# Fitting a nanobody to an acidic site on a DUF481 protein

How does a binder grip a surface that mixes carboxylates, exposed strand backbone and nonpolar patches? Charged groups are costly to pull out of water, backbone needs precisely placed hydrogen-bond partners, and nonpolar patches need a matching shape. A nanobody faces all three on our target, a DUF481 domain-containing protein from Flammeovirga.

Target sequence: MRYLLLLITIFYSYHLQAQILNVEKARLDQGDSVHWVGNIALNYRLINQQIRTQGGGLKTNFARVGKVNDLVLISDLSFLNSEGFDLLQNGFIHGRIEFLKNRKISYEVFSQLQYDQVKGMNERFLIGGNFRYNPIDNDTDHLAIGLGSFYENENWYWEEVTDNETIVTKAQPSIARWNLYITYRSDISDHVFFNFTTYFQSKYSTMDAYRISTVANLNFKISKKLYFNNNFTLWYENQPYVPIDKLNYTIINGIGYNF

Starting nanobody: EVQLVESGGGVVQPGGSLRLSCAASGFTFGSYSLYWYRQAAGIERELIASITSRGSPFYVDSVKGRFTISRDNSENTMYLQMNSLRAEDTGLYYCASADASNYSRRRRRLDYWGQGTLVTVSS

A model of the two together, with the target as the first chain:
Amino acid sequence: MRYLLLLITIFYSYHLQAQILNVEKARLDQGDSVHWVGNIALNYRLINQQIRTQGGGLKTNFARVGKVNDLVLISDLSFLNSEGFDLLQNGFIHGRIEFLKNRKISYEVFSQLQYDQVKGMNERFLIGGNFRYNPIDNDTDHLAIGLGSFYENENWYWEEVTDNETIVTKAQPSIARWNLYITYRSDISDHVFFNFTTYFQSKYSTMDAYRISTVANLNFKISKKLYFNNNFTLWYENQPYVPIDKLNYTIINGIGYNF
Amino acid sequence: EVQLVESGGGVVQPGGSLRLSCAASGFTFGSYSLYWYRQAAGIERELIASITSRGSPFYVDSVKGRFTISRDNSENTMYLQMNSLRAEDTGLYYCASADASNYSRRRRRLDYWGQGTLVTVSS
Repeated sequence: MRYLLLLITIFYSYHLQAQILNVEKARLDQGDSVHWVGNIALNYRLINQQIRTQGGGLKTNFARVGKVNDLVLISDLSFLNSEGFDLLQNGFIHGRIEFLKNRKISYEVFSQLQYDQVKGMNERFLIGGNFRYNPIDNDTDHLAIGLGSFYENENWYWEEVTDNETIVTKAQPSIARWNLYITYRSDISDHVFFNFTTYFQSKYSTMDAYRISTVANLNFKISKKLYFNNNFTLWYENQPYVPIDKLNYTIINGIGYNF
Repeated sequence: EVQLVESGGGVVQPGGSLRLSCAASGFTFGSYSLYWYRQAAGIERELIASITSRGSPFYVDSVKGRFTISRDNSENTMYLQMNSLRAEDTGLYYCASADASNYSRRRRRLDYWGQGTLVTVSS
């Protein structure tokens, strides 16, 4: 039981990181040929014991690698419900087109649909564009810096519940934000892979209303049979719309052995 | 037994300031999120400010920039500094608390309430 749960955790973490890395690596390793690359994973579970629990998820990573343009579609949707209680309800769908990718400066347009019930975000829709500067782009390292803006439409909902009443906090902002990002990917060696992306997204009208979003992965192939994967995600919002913590993060570490 | 006791209410002119206190006993104060609610006559009770167990404050738009929430875990006390008071701020102010572990489903059960302290803003 203990080792099976450890293997499941590590396999899940490695699978997610491999999906993202596969799409980006295929885009960077391919020459002039136009092609599709990607994967899709779907799961469902139903546990009907003393408590009924059902859950599932969908993960996709697709890219159309063109000569001067790339199309990327990424999805990660999850739900978990137990006896009418939502234990996990989060996900996103992200679409992006990068134009003039062979130039030092390229541009991109993007759209995203997102939800995160744990923090009270019922939905977030955004659409925008960036200019992308690629100061490092070689066989092992890729550094990009992006600057642009997007328009977003959000729905936030939160409750405080007593025996006698439910007190609701809600907001439906529709705003534009500056979007600054840095992304770095490195094949440090045949055994060590690193990627990192961080976003700074500030409201046009005030610089004291901002969000920081970060994803980082550090993966070790310690041997042909032994691996160690690390994932870090962070969301910081200095002025939340609902009464939640400003800082939210996830750290996932896994170690696995193939025999 | 659990108690939340508010104090610091009173009568003040528009533009004035008050500091409310909520003294807590009977539970592990540092592990709870804390809340200030306001109830004006004929209106349902409304959230005005909160502070999480990790110290993150939240304010509704009508008080943002005028009110400051804080907590002192060594004294088991929460505070609300109210500046630039308006007639619309008149009401009965309650403190409340919730176990921080209950926030994970976009909702939180408020475990305990105080009796309230009256704030009157009139010229």

Every structure and outcome here is computed, and no binding has been measured. Numbering runs sequentially along each chain and follows no antibody scheme. Each mutant is made from the working design, the best so far, and compared with it.

## Along the target's acidic strand

What does R108→Y, in the binder's CDR3, do to binding?

Prediction: A large decline. The binder's R108 pairs its backbone with that of target E159 and V161, whereas the tyrosine mutant cannot be placed reliably. Tyrosine has the same backbone groups, so the side chain presumably matters: a flexible cation may suit this acidic strand better than a neutral ring.

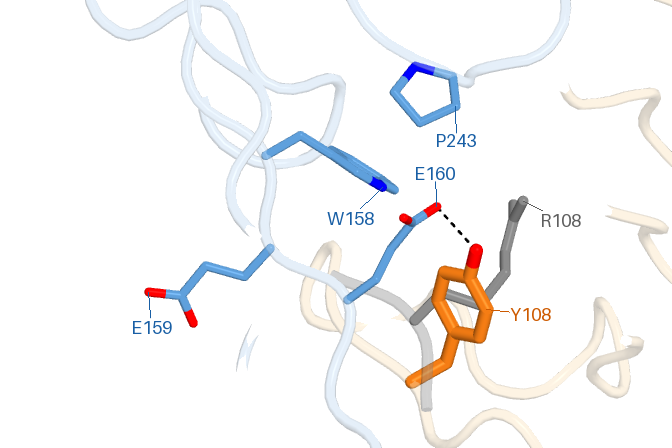
R108→Y, with the old side chain gray, the new one orange, and target W158, E159, E160 and P243 blue. Only one of the repeated predictions is pictured each time, with dashes for its possible hydrogen bonds; the discussion ignores those that don't recur across predictions.

Does Y35→V, in CDR1, make a better binder, a worse one or an equivalent one?

Prediction: A better binder. The tyrosine rests against target E160, which valine only grazes. Binder Y37 and R108 now meet E160 as binder L110 leaves it, and binder R45 reaches target I167. The smaller residue may let its neighbors settle around the glutamate. V35 joins the working design.

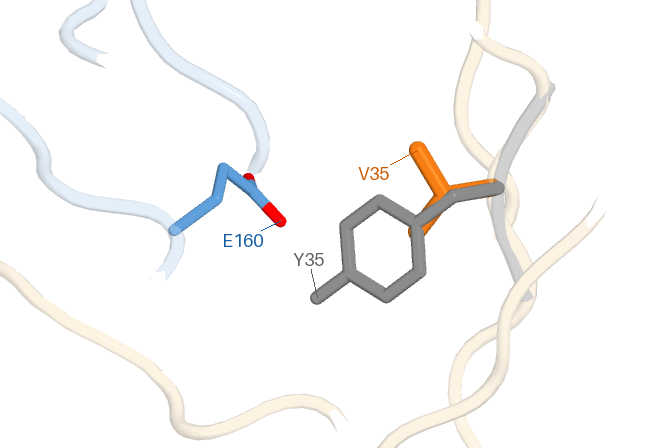
Y35→V beside target E160.

What is the verdict on L110→R in CDR3: tighter, looser or the same?

Prediction: Far looser. The leucine lies against target T162 and shares a backbone hydrogen bond with target V161. With arginine, no dependable arrangement of the complex emerges. Even beside an acidic strand, this position may need a compact nonpolar side chain.

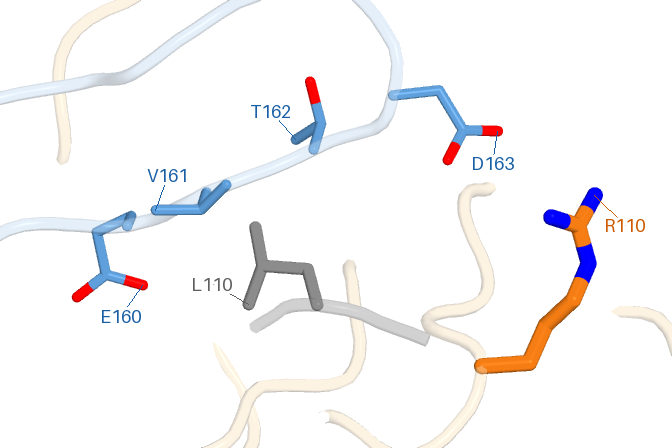
L110→R laid onto the earlier design's pose, with target E160, V161, T162 and D163.

## The middle of CDR3

How does binding respond to R105→I?

Prediction: It improves. The arginine leans on target Q117, and isoleucine keeps that contact while adding target D86, L87 and V118. A branched hydrocarbon plausibly suits the leucine and valine there, enough to outweigh a lost hydrogen bond between binder R106 and target N122. I105 is carried forward.

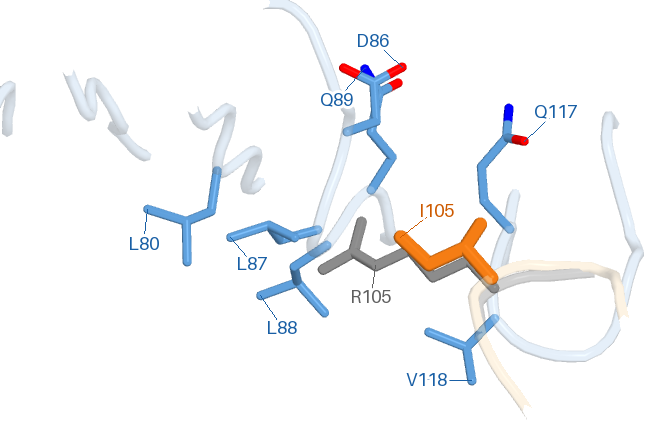
R105→I among target D86, L87, L88, Q117 and V118.

Is the R106→S mutant better, worse or equivalent?

Prediction: Worse. The arginine makes backbone hydrogen bonds with target Q117, V118 and E159 and lies against target Y157 and W158. Serine keeps its links to Q117, E159 and Y157 but loses V118 and W158, probably because it is too short to span the site.

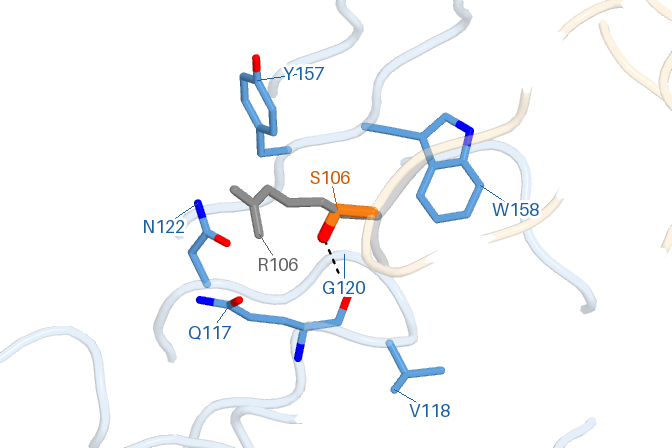
R106→S with target Q117, V118, N122, Y157 and W158.

Does A100→P leave binding tighter, looser or the same?

Prediction: Looser. Neither residue keeps in contact with the target. Elsewhere, binder R109 gains a salt bridge to target D163 and binder L110 meets target E160, so the contacts do not explain the decline. Proline may restrict the shape of the loop.

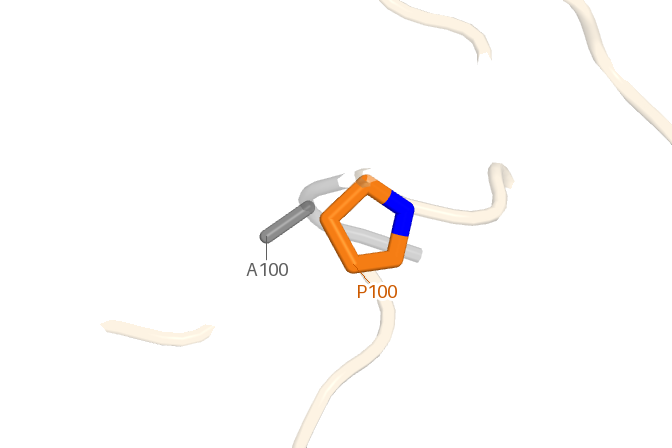
A100→P, with no target residue near enough to draw.

What is the consequence of Y103→F?

Prediction: A decline. Only a hydroxyl is removed, yet the ring loses its hold on target W158, and binder Y37 stops nestling against target E160. Binder R106 gains a hydrogen bond to target N122, and binder R109 a salt bridge to target D163, apparently without making up the difference.

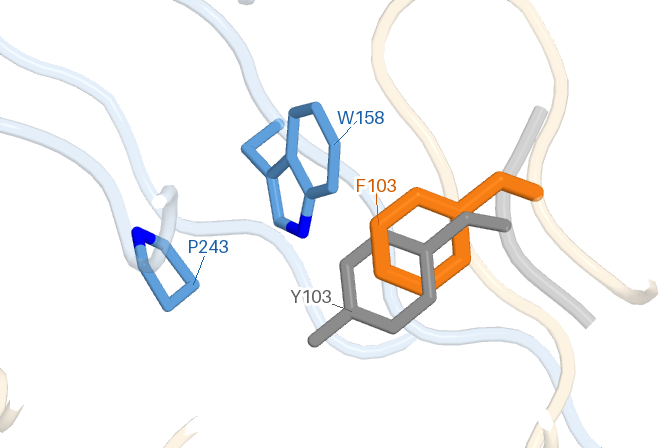
Y103→F with target W158 and P243.

## Across the three binding loops

How does T52→Y, in CDR2, compare with the working design?

Prediction: A far worse binder. The threonine hydrogen-bonds to target D245. Tyrosine touches target I244 and D245 but loses that bond, while binder S56 and P57 give up contacts with target D245 and K246. The large ring seems to wedge apart two closely fitted loops.

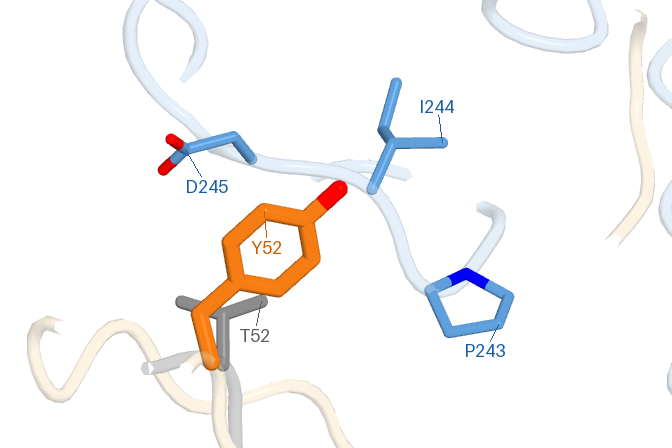
T52→Y with target P243, I244 and D245.

Does V35→Y, restoring the original CDR1 residue, tighten binding, loosen it or leave it alone?

Prediction: It loosens it. Tyrosine again presses on target E160, as does binder L110, while binder Y37 loses both its packing and its hydrogen bond there. Binder R106 also loses its backbone bond to target V118. This supports the idea that bulk at position 35 keeps Y37 from the glutamate.

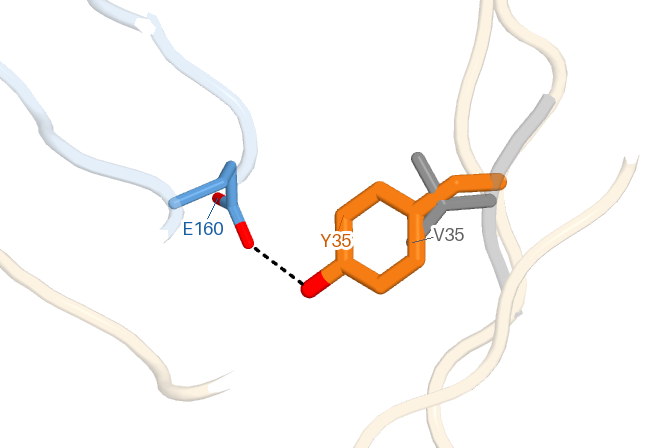
V35→Y beside target E160.

Back in CDR3, what follows from R106→V?

Prediction: A large decline. Valine touches target Q117 and keeps the backbone bond to target E159, but the hydrogen bonds to target Q117 and V118 vanish, along with the packing against target Y157 and W158. Like serine, it lacks reach, and its branching may also disturb the backbone pairing.

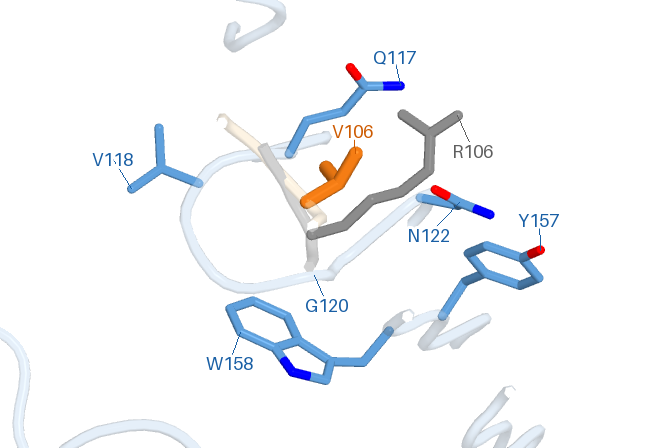
R106→V with target Q117, V118, N122, Y157 and W158.

Is the binder better, worse or equivalent with P57→E in CDR2?

Prediction: Better. The proline sits against target K246, while glutamate only brushes target P240 and K246, so the contacts offer little explanation. Attraction to the lysine or a freer backbone could contribute. E57 enters the working design.

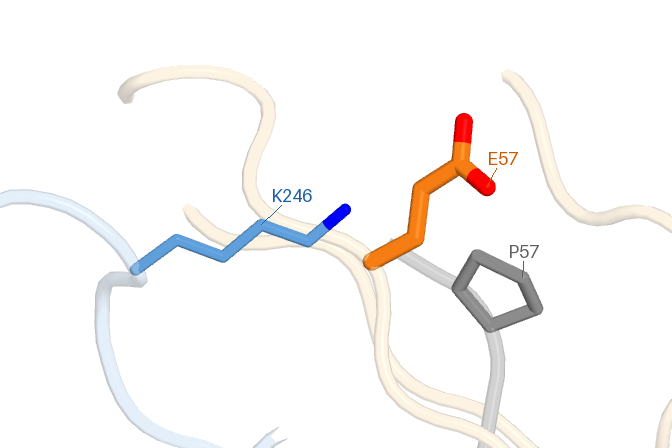
P57→E beside target K246.

And R109→Q in CDR3: tighter, looser or the same?

Prediction: About the same. The arginine scarcely reaches target V161, whereas glutamine rests on it and hydrogen-bonds to its backbone. Binder W113 meanwhile loses target D163, which may offset the gain. The working design keeps R109.

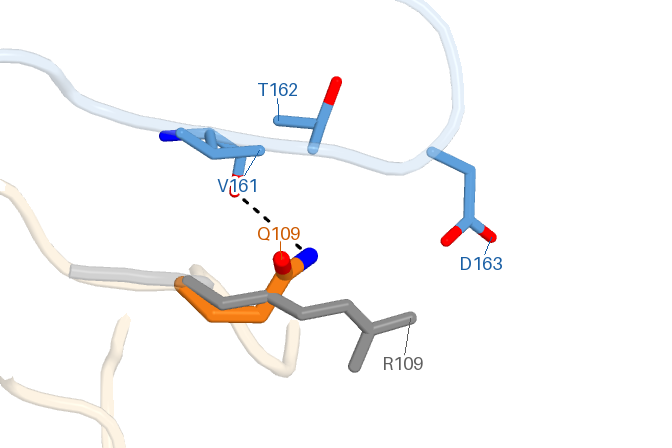
R109→Q with target V161, T162 and D163.

What effect does I105→H have on binding?

Prediction: Essentially none. Histidine keeps isoleucine's contacts with target D86, L87, Q117 and V118 and adds hydrogen bonds to the backbone of D86 and L87. It loses target L88, and binder W113 loses target D163. Polar bonds appear to stand in for some packing, and I105 stays.

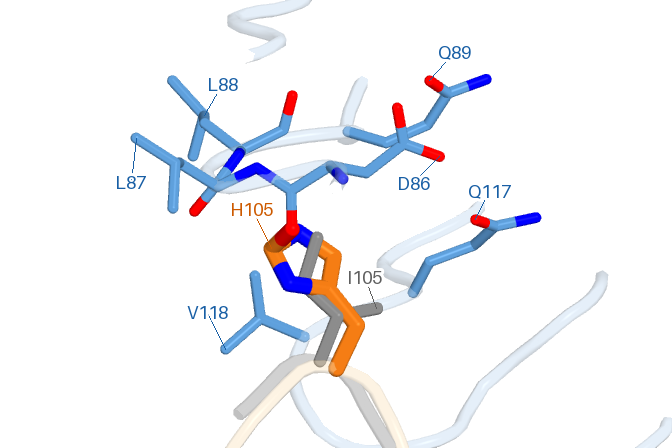
I105→H among target D86, L87, L88, Q117 and V118.

Does Y103→N give a better, worse or equivalent binder?

Prediction: Roughly equivalent. The contact with target W158 disappears, as do those of binder I105 with target D86 and binder W113 with target D163. Phenylalanine also loses W158 and fares worse, though in an earlier working design, so that contact alone cannot explain both results. Y103 is retained.

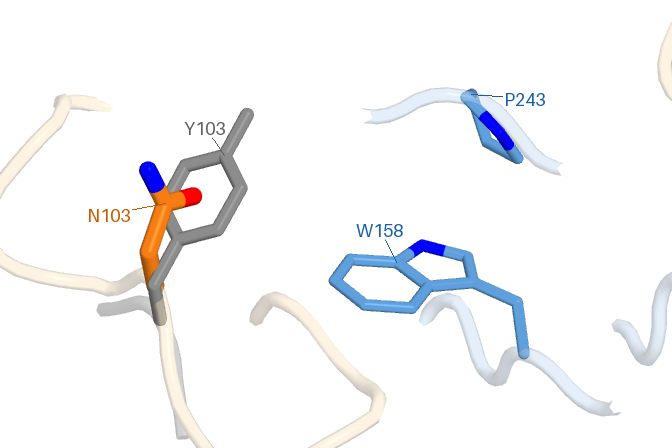
Y103→N with target W158 and P243.

What is the verdict on F58→V in CDR2?

Prediction: Looser binding. Both side chains lie against target P240, Y241, V242 and P243, but valine probably covers this proline-rich loop less fully than an aromatic ring. Binder W113 also loses target D163, and new contacts from binder L47, Y103 and R106 apparently do not compensate.

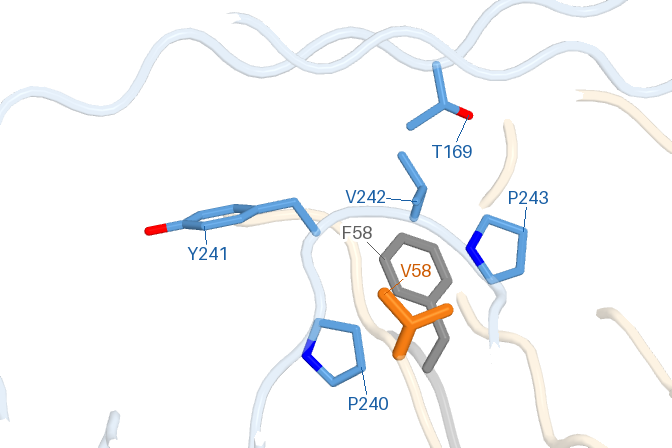
F58→V with target T169, P240, Y241, V242 and P243.

## The whole interface

The best design carries Y35→V, R105→I and P57→E. It is predicted to be a far better binder than the start, with moderate confidence in the modelled interface.

Final nanobody: EVQLVESGGGVVQPGGSLRLSCAASGFTFGSYSLVWYRQAAGIERELIASITSRGSEFYVDSVKGRFTISRDNSENTMYLQMNSLRAEDTGLYYCASADASNYSIRRRRLDYWGQGTLVTVSS

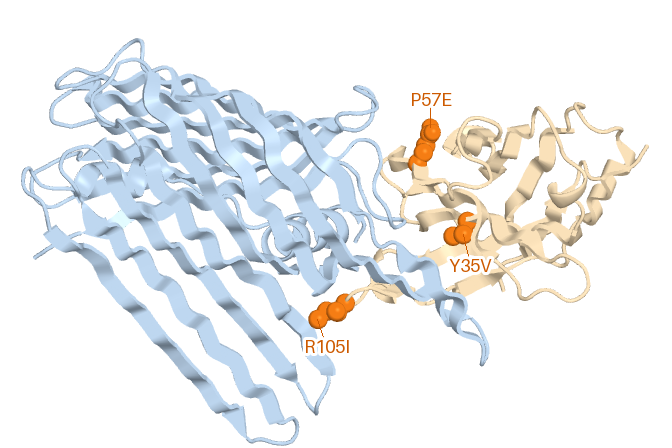
The final complex, with the target pale blue, the binder pale orange and the side chains that differ from the start as orange spheres.

So what does this target want? The predictions favor a CDR3 that pairs its backbone with target E159 and V161, with long arginines at binder positions 106 and 108 and leucine at 110. At binder position 105 they favor a side chain that fits against target L87 and V118, with isoleucine and histidine serving about equally. Valine at binder position 35 seems to leave target E160 free for binder Y37 and R108.

In CDR2, they favor a small hydrogen-bonding residue at 52 facing target D245, glutamate over proline at 57, and an aromatic ring at 58. They disfavor tyrosine at binder positions 35, 52 and 108, proline at 100, phenylalanine at 103, short side chains at 106 and arginine at 110. Acidic as the site is, positive charge is expected to help only where it also fits.